The target is the phosphopantetheine attachment protein from Bacillota.

Target sequence: MNETELAIYDYIRINFEIDDDPDFTPDVNLFDYGFVDSLGATEILMFVEQNWNIAITQADLTLYPMNSVREIAGVVSKKLRG

Starting minibinder: MKMTKEKSDEVFEALKRWIKEEKPSYGELRKALREVEDEYGEDAVSKEIVFILLLDVLKAYAAAQ

Backbone model:
Amino acid sequence: MNETELAIYDYIRINFEIDDDPDFTPDVNLFDYGFVDSLGATEILMFVEQNWNIAITQADLTLYPMNSVREIAGVVSKKLRG
Amino acid sequence: MKMTKEKSDEVFEALKRWIKEEKPSYGELRKALREVEDEYGEDAVSKEIVFILLLDVLKAYAAAQ
């Protein structure tokens, strides 16, 4: 995991109290597996916007999959370059 | 129940008024948003509309702080 992925991974682990679950990986679909619900997703988006001082728009949500730690981190990195 | 764009707009304005007038704690806000999600999450389209509503409300709440 790179630094961006690790920060998001740790936030989700702590905020949603995920305790040593081997299925909680950077690639798992957080919603299909039930780690995160829709309210949790909005909290994650607020975290990433605040932590990296970026804006995640409705267009971003339409254009880019953000179902895993790795996918969310990919969008963060894209927004930091743009 | 199904969520429509029109109902979503009504809920948004009601929650904005509640935030302004009652100044709920974040915990109270989360509880209200979970109730909306639980009530209106019938199908995939409704869940998508609810997701955007929740994000907009959280942003409005943060701006009011």

Every structure and binding outcome here is computed, not measured.

## Variant 1: L33V and K59S

With L33V and K59S, the binder is predicted to hold the target less firmly than the starting design. The binder's Leu33 had rested against target Leu39, while its Lys59 lay against target Met46 and formed a salt bridge with Glu49. The variant cannot be placed reliably, so it is only an inference that the shorter side chains lose these contacts.

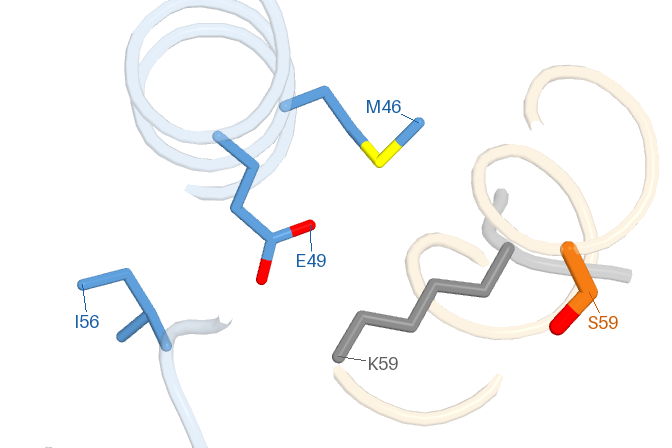
K59S overlaid on the earlier design's pose, with the old side chain gray, the new one orange, and target Met46, Glu49 and Ile56 blue. In every panel, a dashed line is a polar contact in that particular model; only those that persist from model to model count as bonds in the text.

## Variant 2: L54R and Y61F

For L54R with Y61F, the computed verdict is unfavorable. Binder Leu54 had touched target Leu39, whereas binder Tyr61 had no consistent partner. Arginine may fit poorly here, but the binding geometry is uncertain and neither replacement is isolated.

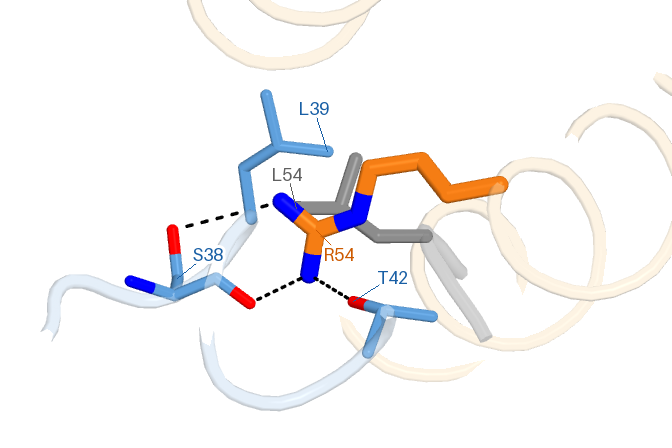
L54R beside target Ser38, Leu39 and Thr42.

## Variant 3: R34A and F51N

Introducing R34A and F51N decreases predicted affinity. Binder Arg34 had paired with target Asp37 and touched Leu39, and binder Phe51 had nestled among target Ala41, Thr42, Leu45 and Leu61. No dependable arrangement emerges, and losing either the charge or the ring could be responsible.

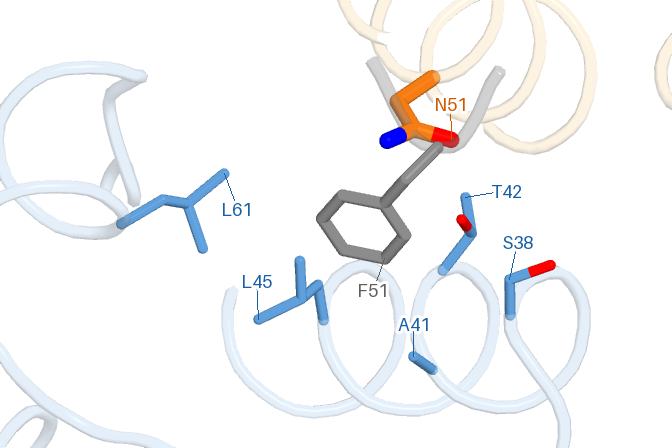
F51N among target Ala41, Thr42, Leu45 and Leu61.

## Variant 4: L54H

The L54H variant's modelled binding is about on par with the current lead, still the starting design. Histidine keeps the contact with target Leu39 and adds Thr42, without evident benefit. Leucine stays.

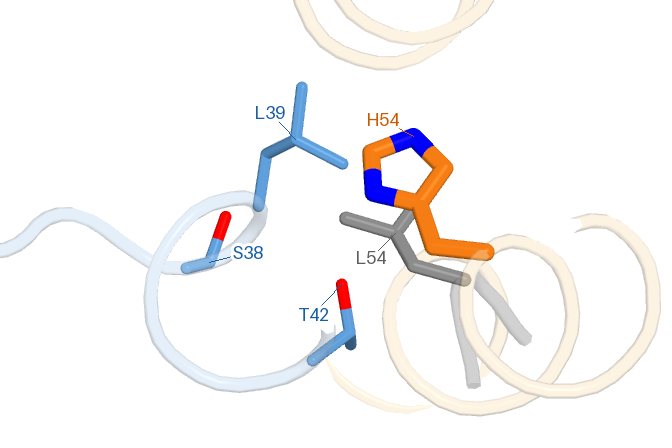
L54H near target Ser38, Leu39 and Thr42.

## Variant 5: I52Y

I52Y comes out favorable in the prediction. On the binder's third helix, Ile52 had met only target Gln58, while tyrosine also reaches Leu61, plausibly covering more nonpolar surface. This becomes the current lead.

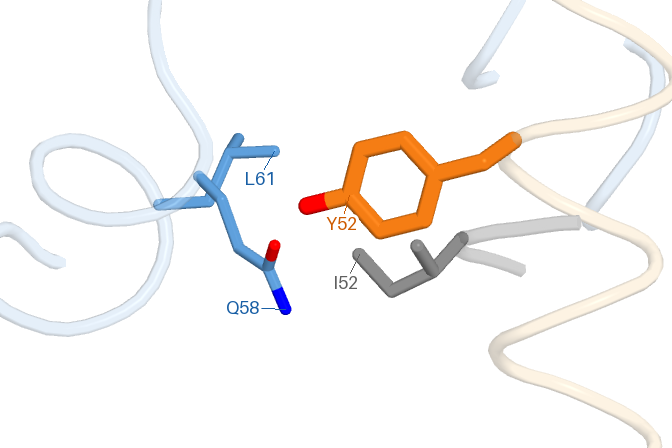
I52Y with target Gln58 and Leu61.

## Variant 6: R34Y and K59R

With R34Y and K59R, the binder is expected to hold the target more firmly. On its second helix, Tyr34 trades the salt bridge to target Asp37 for a hydrogen bond and close packing, and still touches Leu39. Binder Arg59 keeps lysine's contacts with target Met46 and Glu49, and its longer side chain adds a hydrogen bond to the Ile56 backbone. Either replacement could supply the gain, and both carry forward.

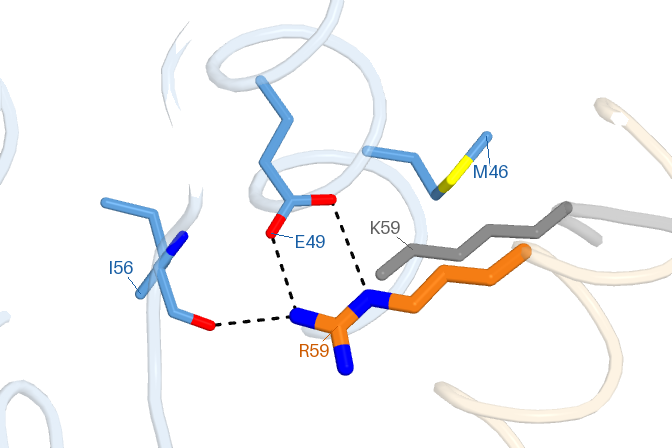
K59R with target Met46, Glu49 and Ile56.

## Variant 7: Y52I and L54K

Looking at Y52I with L54K, the predicted verdict is favorable. Binder Lys54 leaves target Leu39 to hydrogen-bond with Ser38 and lie along Thr42. Restoring binder Ile52 gives up that position's contact with target Leu61, which binder Phe51 now picks up, perhaps making the tyrosine dispensable. Both replacements enter the current lead.

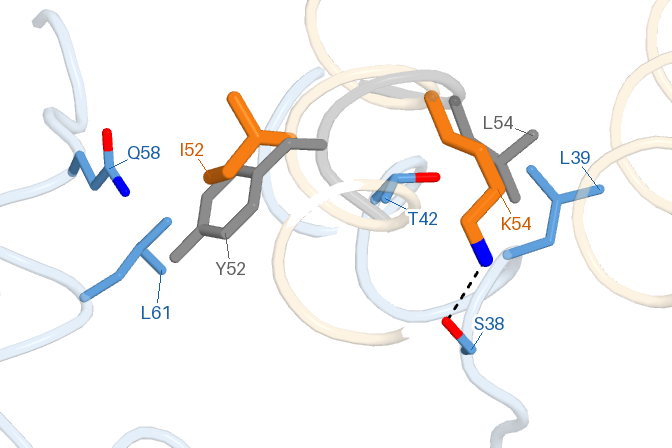
L54K and Y52I with target Ser38, Leu39, Thr42, Gln58 and Leu61.

## Variant 8: F51S and K54N

Introducing F51S and K54N sharply decreases computed affinity. Binder Ser51 only grazes target Ser38 and Thr42, abandoning the largely nonpolar patch under the phenyl ring. Binder Asn54 touches target Leu39 but loses lysine's contacts with Ser38 and Thr42. The missing ring is a likely cause, though the two effects are not separated.

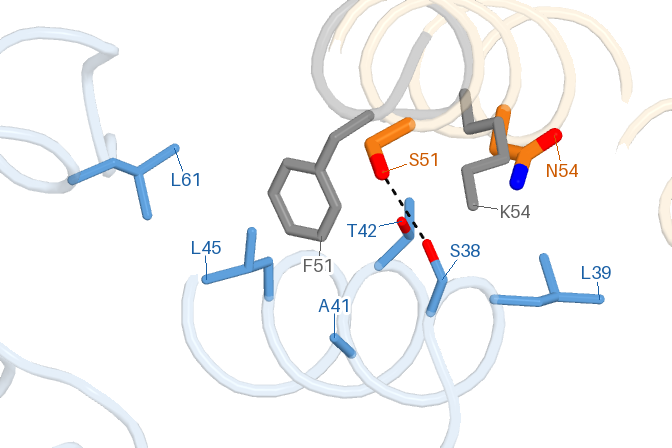
F51S and K54N facing target Ser38, Leu39, Ala41, Thr42, Leu45 and Leu61.

## Variant 9: R59Y

Predicted binding of the R59Y variant roughly matches the current lead. Tyrosine lies against target Met46 and Gln50 and hydrogen-bonds to Glu49 and Gln50. The salt bridge and the bond to the target's Ile56 backbone disappear, as do some contacts of binder Phe51, Lys54 and Leu55. Gains and losses seem to cancel, and arginine stays.

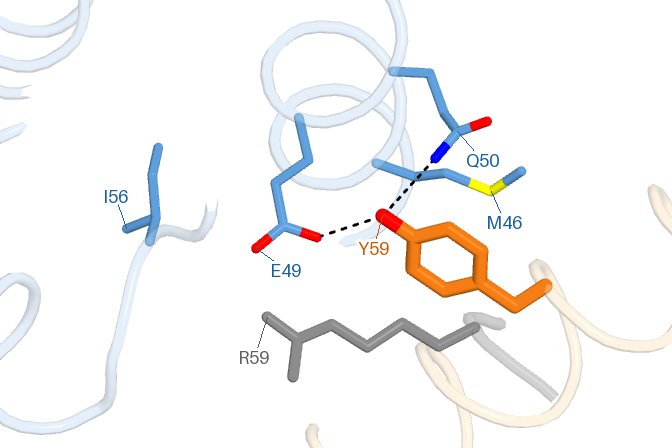
R59Y with target Met46, Glu49, Gln50 and Ile56.

## Variant 10: G41S and K54F

With G41S and K54F, the modelled binder holds the target less firmly. Its Phe54 touches target Ser38, Leu39 and Thr42 but cannot make lysine's hydrogen bond to Ser38, which bonds to binder Glu37 instead. Binder position 41 sits in a loop without lasting target contact, although replacing a glycine could strain the fold.

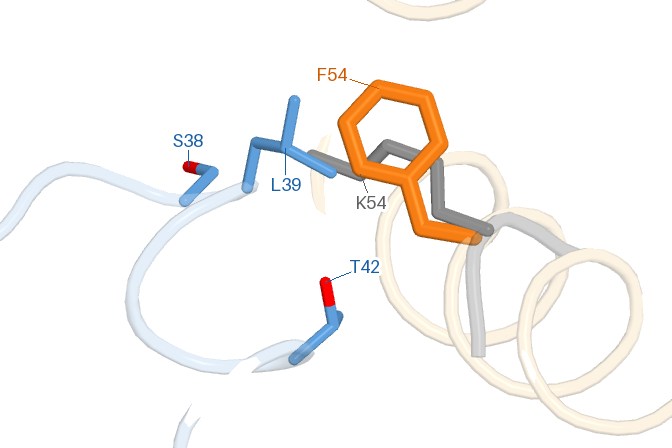
K54F against target Ser38, Leu39 and Thr42.

## Variant 11: R30F

For R30F, the computed verdict is strongly unfavorable. Binder Arg30 had leaned on target Leu39 while forming a salt bridge with Glu43. The variant has no trustworthy placement, but phenylalanine cannot pair with a carboxylate, which suggests that the bridge matters.

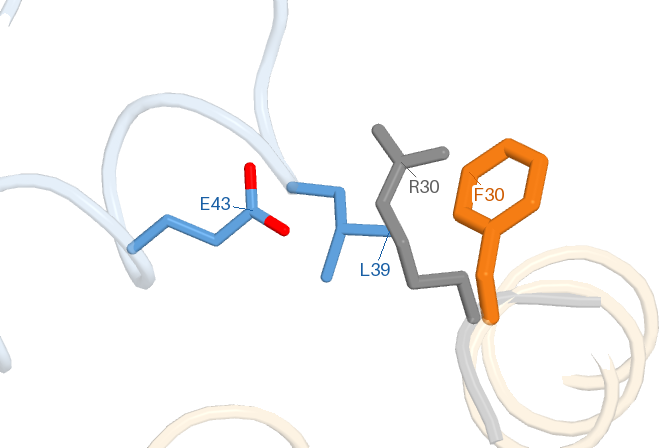
R30F overlaid on the earlier design's pose, near target Leu39 and Glu43.

## Variant 12: E48I and K54F

Introducing E48I and K54F greatly lowers predicted affinity. Binder Phe54 now touches only target Thr42, and binder Ile48 just brushes target Gln58 and Thr62, where glutamate had no regular contact. Phenylalanine at 54 again accompanies a loss, but the contacts do not explain its size.

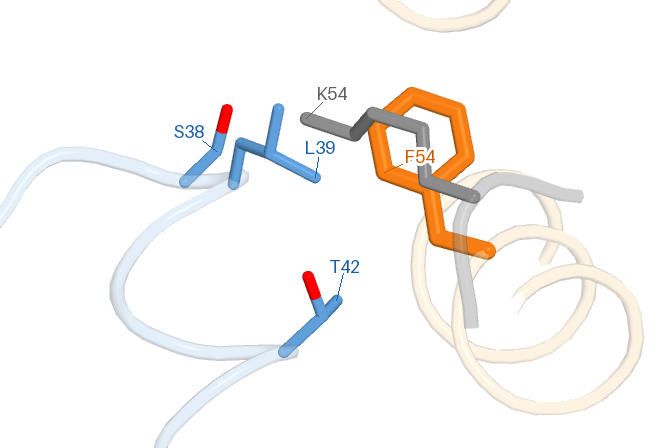
K54F near target Ser38, Leu39 and Thr42.

## Variant 13: Y34R

The Y34R variant's computed binding is far weaker than the current lead's. Arginine restores the salt bridge to target Asp37 and still touches Leu39, but tyrosine's packing against Asp37 goes, and binder Leu55 loses target Thr42. This isolates position 34, where a hydrogen-bonding ring apparently serves better than a flexible, charged chain.

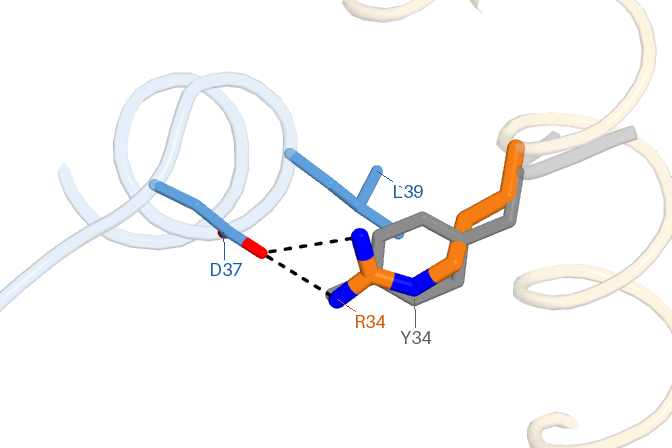
Y34R with target Asp37 and Leu39.

## Variant 14: F12L and Y34R

F12L with Y34R is predicted to be strongly unfavorable. Position 12, on the binder's first helix, makes no persistent target contact with either side chain. Binder Arg34 again pairs with target Asp37, and the previous variant suggests that losing tyrosine is enough to explain the result.

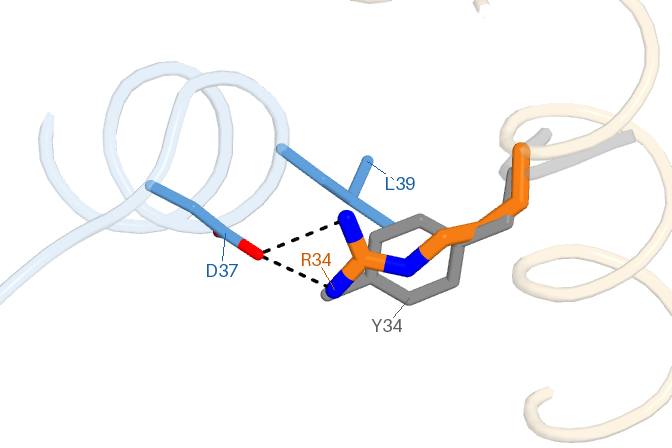
Y34R beside target Asp37 and Leu39.

## Variant 15: R30L and I52W

With R30L and I52W, the binder is expected to hold the target much less firmly. Its Leu30 touches target Leu39 and Glu43 but forms no salt bridge. Binder Trp52 spreads across target Thr57, Gln58 and Leu61, while binder Phe51 loses target Ala41. The missing charge, crowding by tryptophan or both may be responsible.

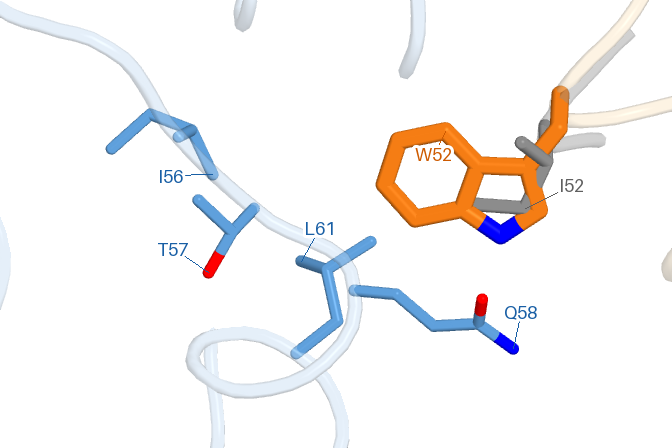
I52W with target Ile56, Thr57, Gln58 and Leu61.

## Variant 16: V45E and K54M

Looking at V45E with K54M, the predicted verdict is favorable, and both join the current lead. Binder Met54 settles against target Ser38, Leu39 and Thr42, while binder Glu37 takes over the hydrogen bond to Ser38. Phenylalanine had the same partners in variant 10, so methionine's flexibility may give a better fit. Binder Glu45, like the valine before it, has no stable target contact, but could help indirectly.

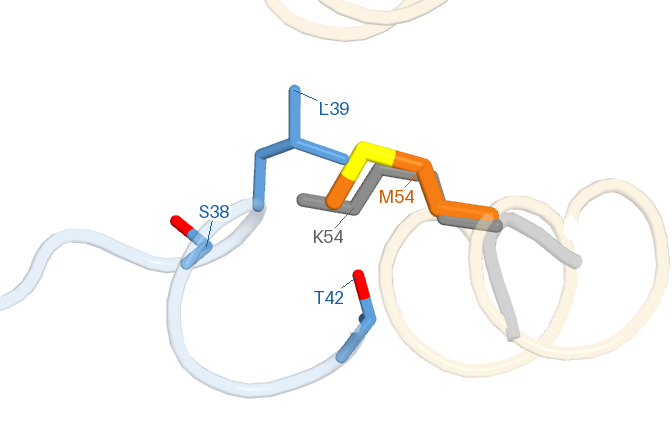
K54M against target Ser38, Leu39 and Thr42.

## Variant 17: R30K and L33A

Introducing R30K and L33A sharply decreases modelled affinity. Both new side chains still touch target Leu39, but lysine misses the salt bridge to Glu43, and binder Met54 loses target Ser38, Leu39 and Thr42. Arginine's reach, leucine's bulk or both may keep this region seated.

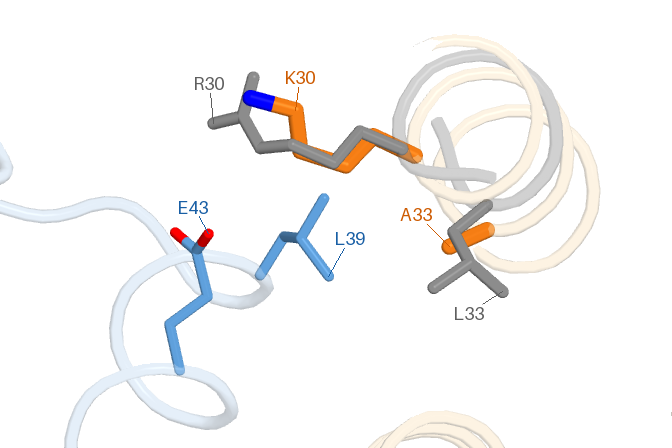
R30K and L33A with target Leu39 and Glu43.

## What the predictions favor

The best design is variant 16, predicted to bind far better than the start, from which it differs by R34Y, V45E, L54M and K59R.

Final sequence: MKMTKEKSDEVFEALKRWIKEEKPSYGELRKALYEVEDEYGEDAESKEIVFILMLDVLRAYAAAQ

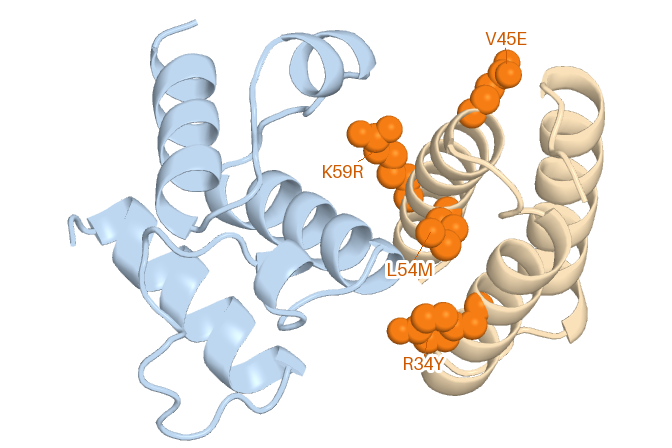
The final complex, with the target pale blue, the binder pale orange and side chains that differ from the start as orange spheres.

On the binder's second helix, the predictions favor arginine at 30 to pair with target Glu43 and tyrosine at 34 to cover target Asp37 and Leu39. Single replacements support both choices. Around them, binder Leu33 touches target Leu39, and binder Tyr26 and Glu37 hydrogen-bond to target Glu43 and Ser38, respectively.

On the third helix, they favor a mostly nonpolar face: Phe51 in the target's patch of Ala41, Thr42, Leu45 and Leu61, with binder Ile52 beside it and the untested Leu55 and Leu58 over target Thr42 and Met46. Binder position 54 does best with flexible methionine, followed by lysine, though each arrives with another replacement. At 59, arginine and tyrosine engage target Met46 and Glu49 with similar predicted results.

The predictions argue against returning position 34 to arginine or giving up the salt bridge at 30. With less certainty, because the replacements come in pairs, they also disfavor small polar residues at 51, shorter ones at 33, and phenylalanine, arginine or asparagine at 54.